# Changing a minibinder against ribosome hibernation promoting factor

The target is ribosome hibernation promoting factor from Bacteroidales.

Target sequence: MELTIQSVNFDATEQLKAFAEKKVKKLERFSDDIIQAEVILKVIKPDAASNKDAAVKLLLKHGEAYANKKADTFEEAIDLCTMAIEKQIMKTKSKKERQTTKN

Starting binder: GEEERLERLLRKMKAIAERHLKSMLRDIFGDSGEGDREAREAFLDWFIDTAVDTFTFEAVNYLGIPEERLPEAIERFKAHLREVYKRN

Co-folded model of the target and the binder:
């Protein structure tokens, strides 16, 4: 899997980048079809609550998965993204198996 | 002190992770039969592993607690999530 992490209007620490990388790479446990992952981190409205935005996009051999979440910290936002994407992966896998069985 | 802050973090993470685990099990497997047992257990292992990563990150980076002081708390966290799984 190719992984890119981009920060917009702030400098991400190495600890934050490592956290994002670790979380996104663990999605491979349920899908060996992940070709590429893109993480975009940005601060939205510096004075607002929950102003840390994370977007995660996966390109799979047979589709895509995407989530965009806001939270008080980037780590929380990334966690929310990976949980939402895991749901998408697991639900798509379940539908695919059910459709194949019907055929 | 450190122990009080770690216990507070552990309580917080248990509550958050419990809510998410219940929601994800319902959303992914809600009307599944026994044929899903292997998939549900693989998901649980993934969920526990990733929840422990977040707990460890916050304990080390926000509370300044060395990683080598976390194993007992981590095992208590894992045990809690496995109990939640059994009930769901």
């Amino acid at each position: 899997m190719e992984l890119t992490i981009q920060s917009v209007n702030f400098d991400a620490t190495e600890q934050l980048k490592a956290f994002a990388e670790k979380k996104v790479k663990k999605l491979e446990r349920f899908s060996d079809d992940i070709i590429q992952a893109e993480v975009i981190l940005k601060v939205i409205k510096p004075d607002a609550a929950s102003n840390k935005d994370a977007a995660v996009k996966l390109l799979l051999k047979h589709g895509e998965a995407y989530a965009n979440k806001k939270a008080d910290t980037f780590e929380e936002a990334i966690d929310l993204c990976t949980m939402a994407i895991e749901k998408q992966i697991m639900k798509t896998k379940s539908k695919k198996e059910r459709q194949t069985t019907k055929n | 002190g450190e122990e009080e802050r770690l216990e507070r973090l552990l309580r917080k993470m248990k509550a958050i992770a419990e809510r998410h685990l219940k929601s994800m099990l319902r959303d992914i497997f809600g009307d599944s039969g026994e044929g899903d047992r292997e998939a549900r257990e693989a998901f649980l292992d993934w969920f526990i592993d990733t929840a422990v990563d977040t707990f460890t990150f916050e304990a080390v980076n926000y509370l300044g607690i060395p990683e080598e002081r976390l194993p007992e708390a981590i095992e208590r966290f894992k045990a809690h999530l496995r109990e939640v799984y059994k009930r769901n």

All structures and binding effects here are computed, not measured.

## F43I and T54H

Q: The starting binder is the first reference, the best design so far. In its second helix, F43 grazes target F30 and E86, and T54 hydrogen-bonds to target K23 and D79. Would F43I with T54H likely compromise its hold?

A: Yes, likely. I43 packs against target F30, E86 and M90. H54 bonds to D79 but not K23, a loss that may outweigh the added packing.

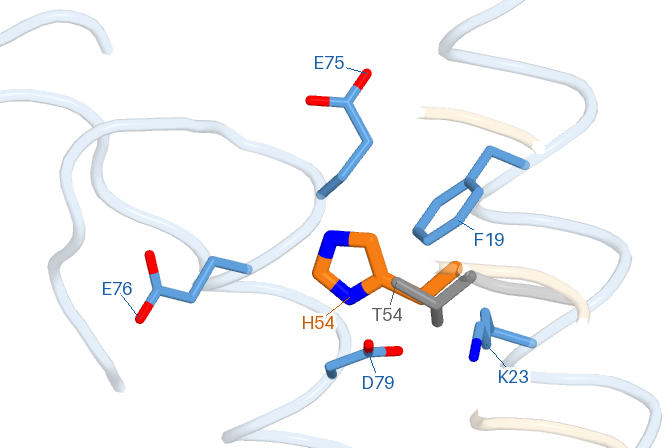
T54H near target F19, K23, E75, E76 and D79, with the old side chain gray, the new one orange and the target blue. Dashes in these pictures mark polar contacts in a single prediction; the text follows the consensus of the predictions, so the two can differ.

## D27W and W46A

Q: Binder D27, in the first helix, forms a salt bridge with target K87. W46, in the second, lies against target K26, R29, F30 and E86. Is binding predicted to improve with D27W and W46A?

A: No, it is predicted to be far worse. The mutant finds no reliable placement, plausibly because a charge pair and a broad aromatic surface vanish together.

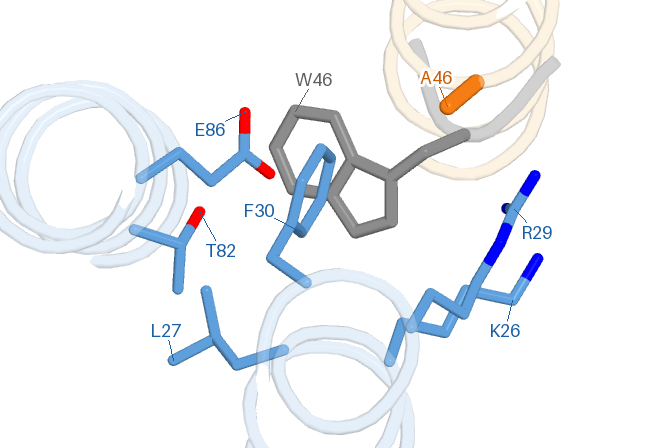
W46A with target K26, R29, F30 and E86.

## A42V and D45Y

Q: In the second helix, A42 rests on target F30 and D45 brushes target R29. What is the expected affinity change for A42V with D45Y?

A: A predicted decrease. V42 still meets F30, while Y45 only skims R29 and F30. The added bulk may displace binder W46, which loses its hydrogen bond to the target K26 backbone.

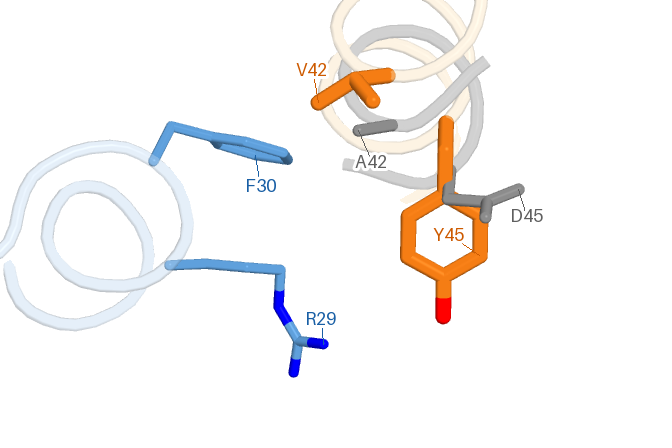
A42V and D45Y beside target R29 and F30.

## W46Y and T50E

Q: Binder W46 and T50 both touch target K26, and T50 makes a backbone hydrogen bond to target K23. Would W46Y with T50E likely compromise the hold?

A: Yes, it probably loosens. Y46 bonds to target E86 but leaves K26. E50 pairs with both lysines, yet sits near the like charge of target D79 while binder D49 loses K26, which may cancel the gain.

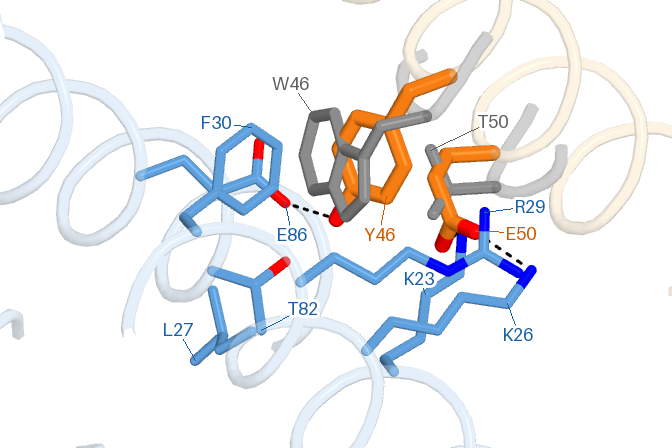
W46Y and T50E with target K23, K26, R29, F30 and E86.

## M24F and D45N

Q: First-helix M24 nestles against target M83, E86 and K87, while D45 hardly reaches target R29. Is binding predicted to improve with M24F and D45N?

A: No, it is predicted to worsen. F24 additionally reaches target M90, and N45 makes no lasting contact. The rigid ring may shift the binder, whose second helix loses some packing against target K26 and F30.

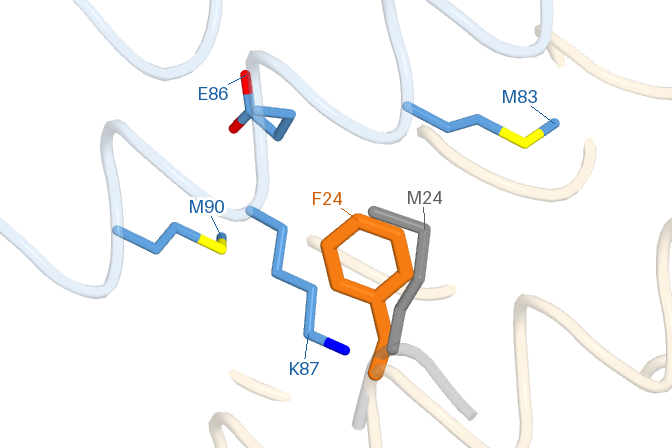
M24F among target M83, E86, K87 and M90.

## K14L and H20Y

Q: In the first helix, K14 has no consistent partner and H20 leans on target M83. What is the expected affinity change for K14L with H20Y?

A: None to speak of is predicted. L14 stays off the target. Y20 keeps M83 and adds target L80 and a hydrogen bond to K69, perhaps offset by lost packing at target K26 and M90. The reference stands.

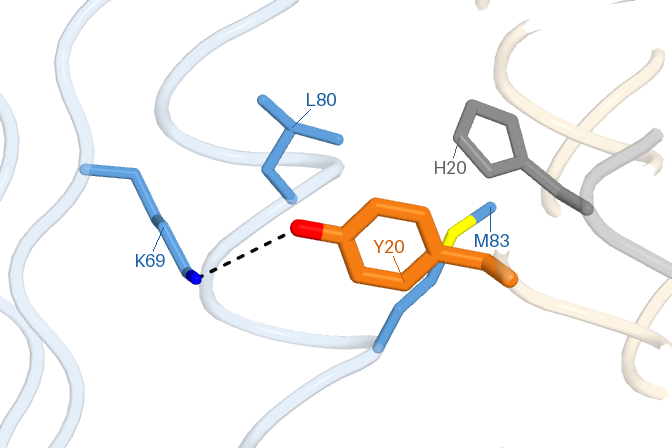
H20Y with target K69, L80 and M83.

## F29V and T54E

Q: Binder F29 ends the first helix against target M90, and T54 bonds to target K23 and D79. Would F29V with T54E likely compromise the hold?

A: Yes, likely severely. No dependable complex emerges. Glutamate could repel D79, and valine may be too short to reach M90.

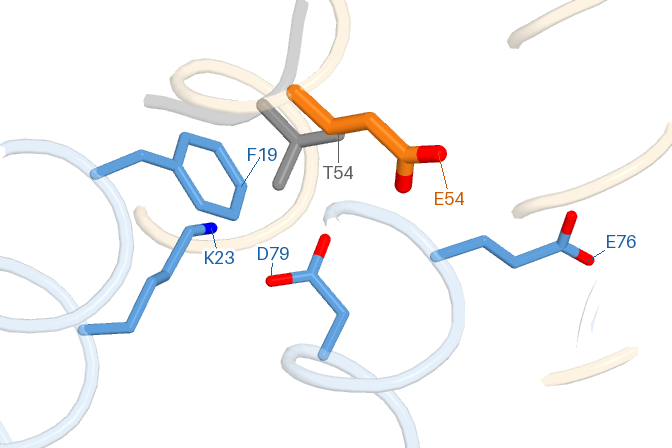
T54E near target F19, K23, E76 and D79.

## D27I and F57L

Q: Binder D27 pairs with target K87, and second-helix F57 covers target Q15, F19 and E75. Is binding predicted to improve with D27I and F57L?

A: No, far worse binding is predicted, with no trustworthy arrangement. Isoleucine cannot form the salt bridge, and leucine may cover F19 less well than a ring.

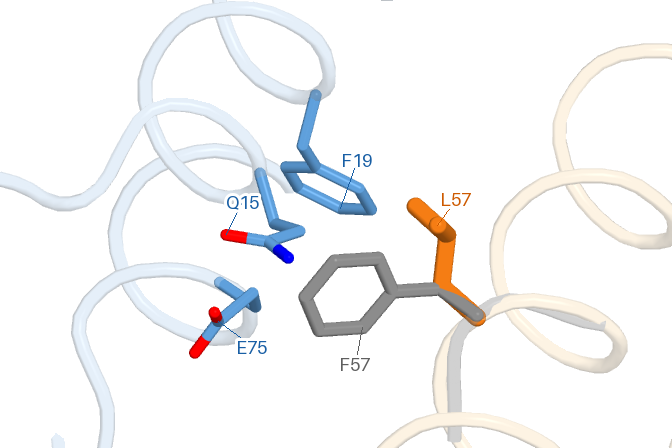
F57L laid onto the earlier design's pose, with target Q15, F19 and E75.

## I16R and A51Q

Q: First-helix I16 makes no lasting target contact, and second-helix A51 just grazes target K23. What is the expected affinity change for I16R with A51Q?

A: A large predicted increase. R16 forms a salt bridge with target E76, and Q51 hydrogen-bonds to target D79. Both long polar side chains seem to suit this acidic patch, though their contributions cannot be separated. This mutant becomes the reference.

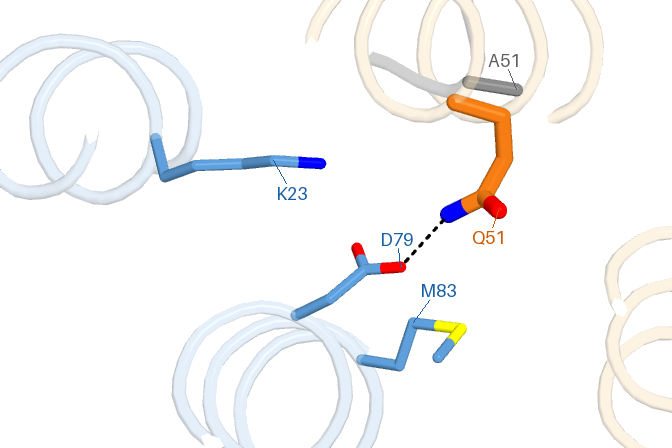
A51Q with target K23, D79 and M83.

## F43W and Q51P

Q: In the new reference, F43 touches target E86 and Q51 bonds to target D79. Would F43W with Q51P likely compromise the hold?

A: Yes, probably drastically. The mutant has no convincing position on the target. Proline removes the hydrogen bond and may kink the helix, while tryptophan could crowd its neighbors.

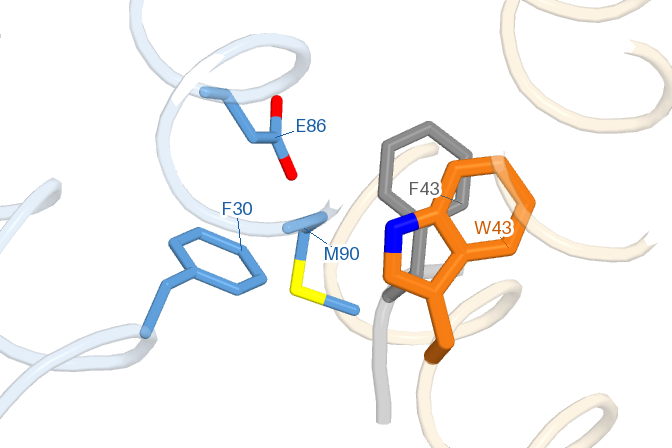
F43W near target F30, E86 and M90.

## F43L and T50S

Q: Binder F43 meets target E86, and T50 sits against target K23 and K26. Is binding predicted to improve with F43L and T50S?

A: No, the prediction is about the same. L43 moves to target M90, and S50 trades packing for a side-chain hydrogen bond to K23. These modest exchanges apparently balance, and neither change is kept.

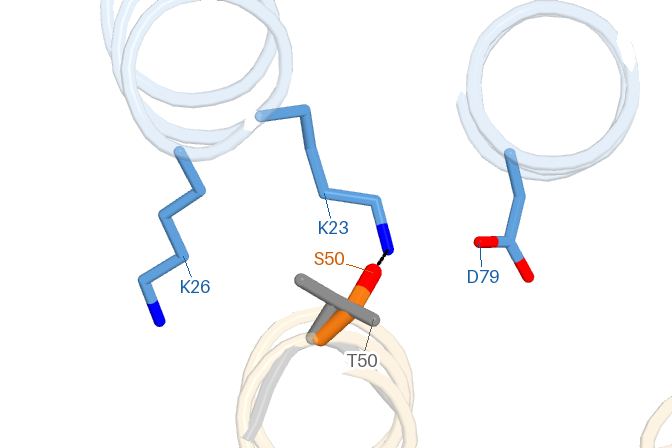
T50S with target K23, K26 and D79.

## D27N and F47W

Q: Binder D27 offers its charge to target K87, and second-helix F47 skims target M83. What is the expected affinity change for D27N with F47W?

A: A large predicted decrease. N27 touches K87 without a salt bridge, and W47 still only skims M83. The missing charge is a plausible cause, although the larger ring could also disturb packing.

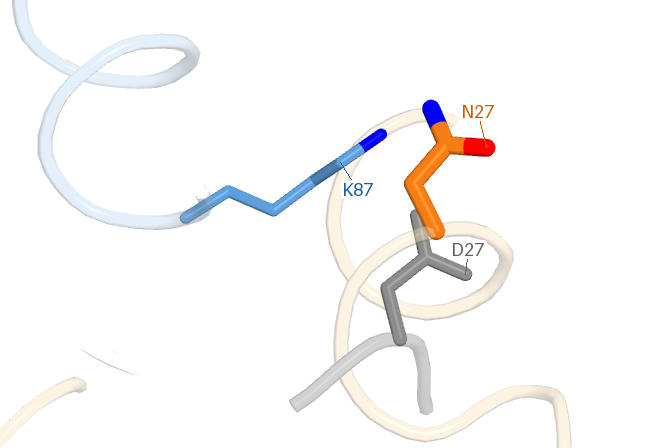
D27N beside target K87.

## F57T and Y62K

Q: Binder F57 spans target Q15, L16, F19 and E75. Further along the second helix, Y62 touches target T73 and hydrogen-bonds to E75. Would F57T with Y62K likely compromise the hold?

A: Yes, likely by a wide margin. T57 retains only F19, and K62 scarcely reaches T73. Lost aromatic coverage at this end probably explains the drop.

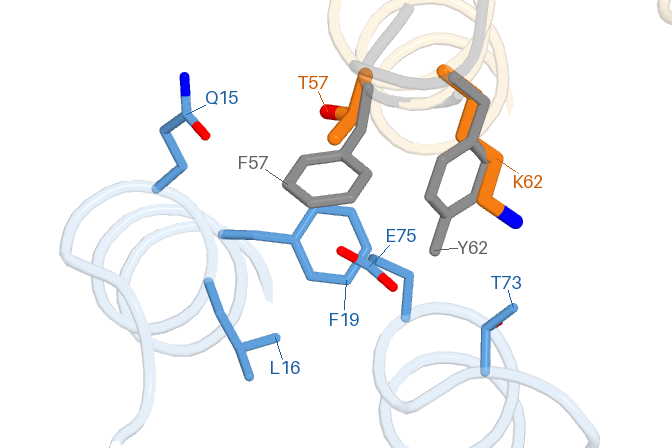
F57T and Y62K with target Q15, L16, F19, T73 and E75.

## D27N and F29Y

Q: Binder D27 and F29 engage target K87 and M90, respectively. Is binding predicted to improve with D27N and F29Y?

A: No, it is predicted to be much worse. N27 loses K87, and Y29 leaves M90 to bond with target E86. Binder M24 and I28 also shed contacts, suggesting that the first helix loosens.

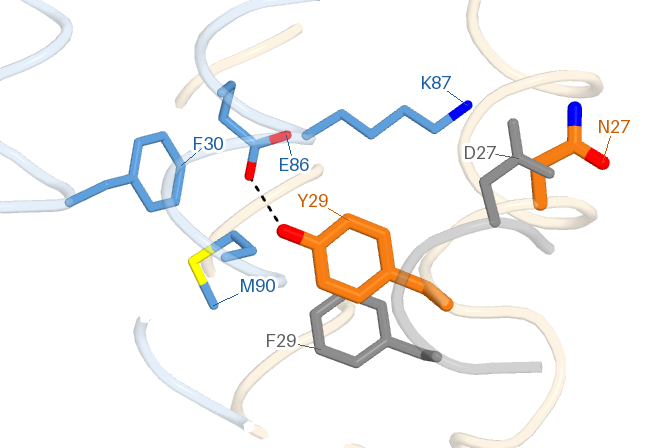
F29Y and D27N with target F30, E86, K87 and M90.

## D49E and T50G

Q: Second-helix D49 forms salt bridges with target K26 and R29, while T50 rests on target K23 and K26. What is the expected affinity change for D49E with T50G?

A: Essentially none is predicted. E49 preserves the salt bridges, and G50 keeps the backbone hydrogen bond to K23, so the threonine side chain seems dispensable. The reference is unchanged.

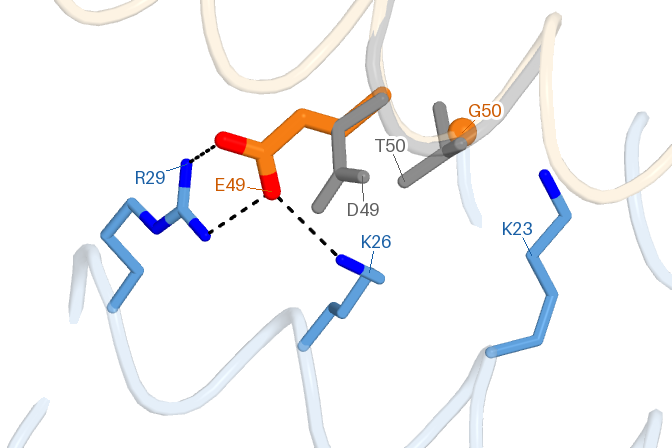
D49E and T50G with target K23, K26 and R29.

## F57R and Y62R

Q: Binder F57 lies over target L16 and F19, and Y62 bonds to target E75. Would F57R with Y62R likely compromise the hold?

A: Yes, probably a great deal. R57 gains a salt bridge with E75 but loses L16, and R62 touches only target T73. Charge appears a poor substitute for the ring at 57.

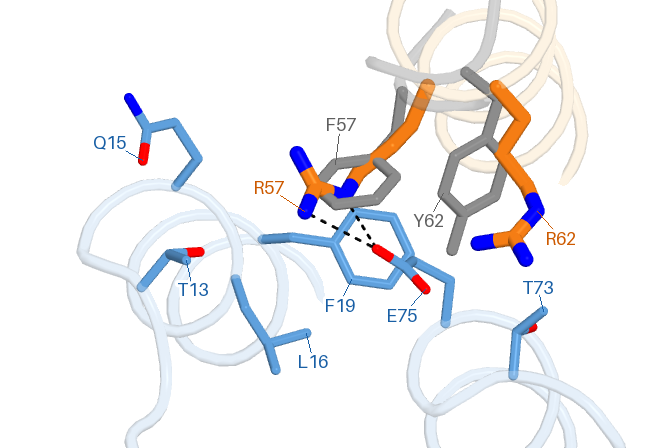
F57R and Y62R with target Q15, L16, F19, T73 and E75.

## E58R and Y62T

Q: Second-helix E58 has no regular partner, while Y62 contacts target T73 and E75. Is binding predicted to improve with E58R and Y62T?

A: Yes, better binding is predicted. R58 forms salt bridges with target E75 and E76, while T62 only brushes E75. Reversing the charge beside this acidic patch probably outweighs losing the tyrosine. Both changes are kept.

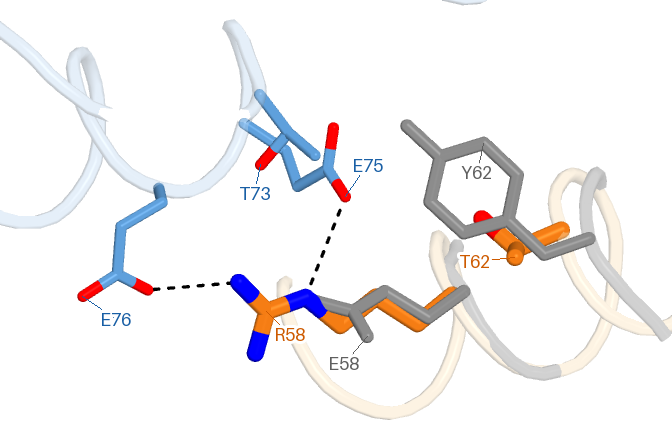
E58R and Y62T with target T73, E75 and E76.

## What the target wants

The best design carries I16R, A51Q, E58R and Y62T and is predicted to bind far better than the start.

Final binder: GEEERLERLLRKMKARAERHLKSMLRDIFGDSGEGDREAREAFLDWFIDTQVDTFTFRAVNTLGIPEERLPEAIERFKAHLREVYKRN

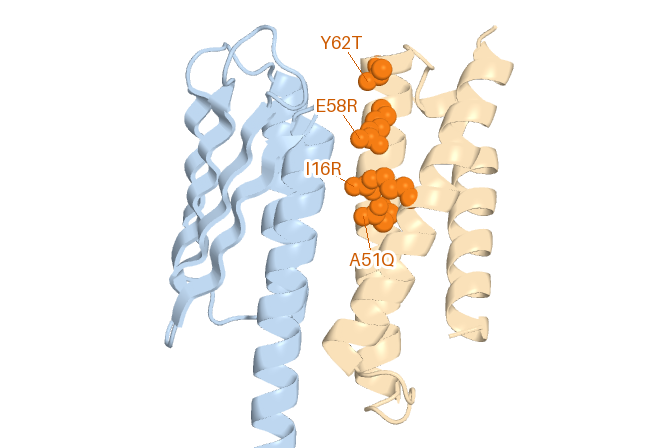
The final complex, with the target pale blue, the binder pale orange and the changed side chains as orange spheres.

The predictions favor positive charges and hydrogen-bond donors facing target E75, E76 and D79, supplied by binder R16, R58, Q51 and T54. Acidic side chains suit the target's basic residues: binder D27 for K87, and D49 and D53 for K26, with D49 also reaching R29.

They also favor aromatic F57 over target L16 and F19, W46 against target F30, and nonpolar M24, I28 and F29 along the target's M83-to-M90 stretch. Small residues at binder position 50 appear sufficient, and Y62 is dispensable alongside R58.

The predictions disfavor removing the charge at 27, losing the ring at 57, placing acids near target D79, adding bulk around W46 and putting proline in the second helix. Because every mutant combines two changes, these preferences for individual positions remain inferences.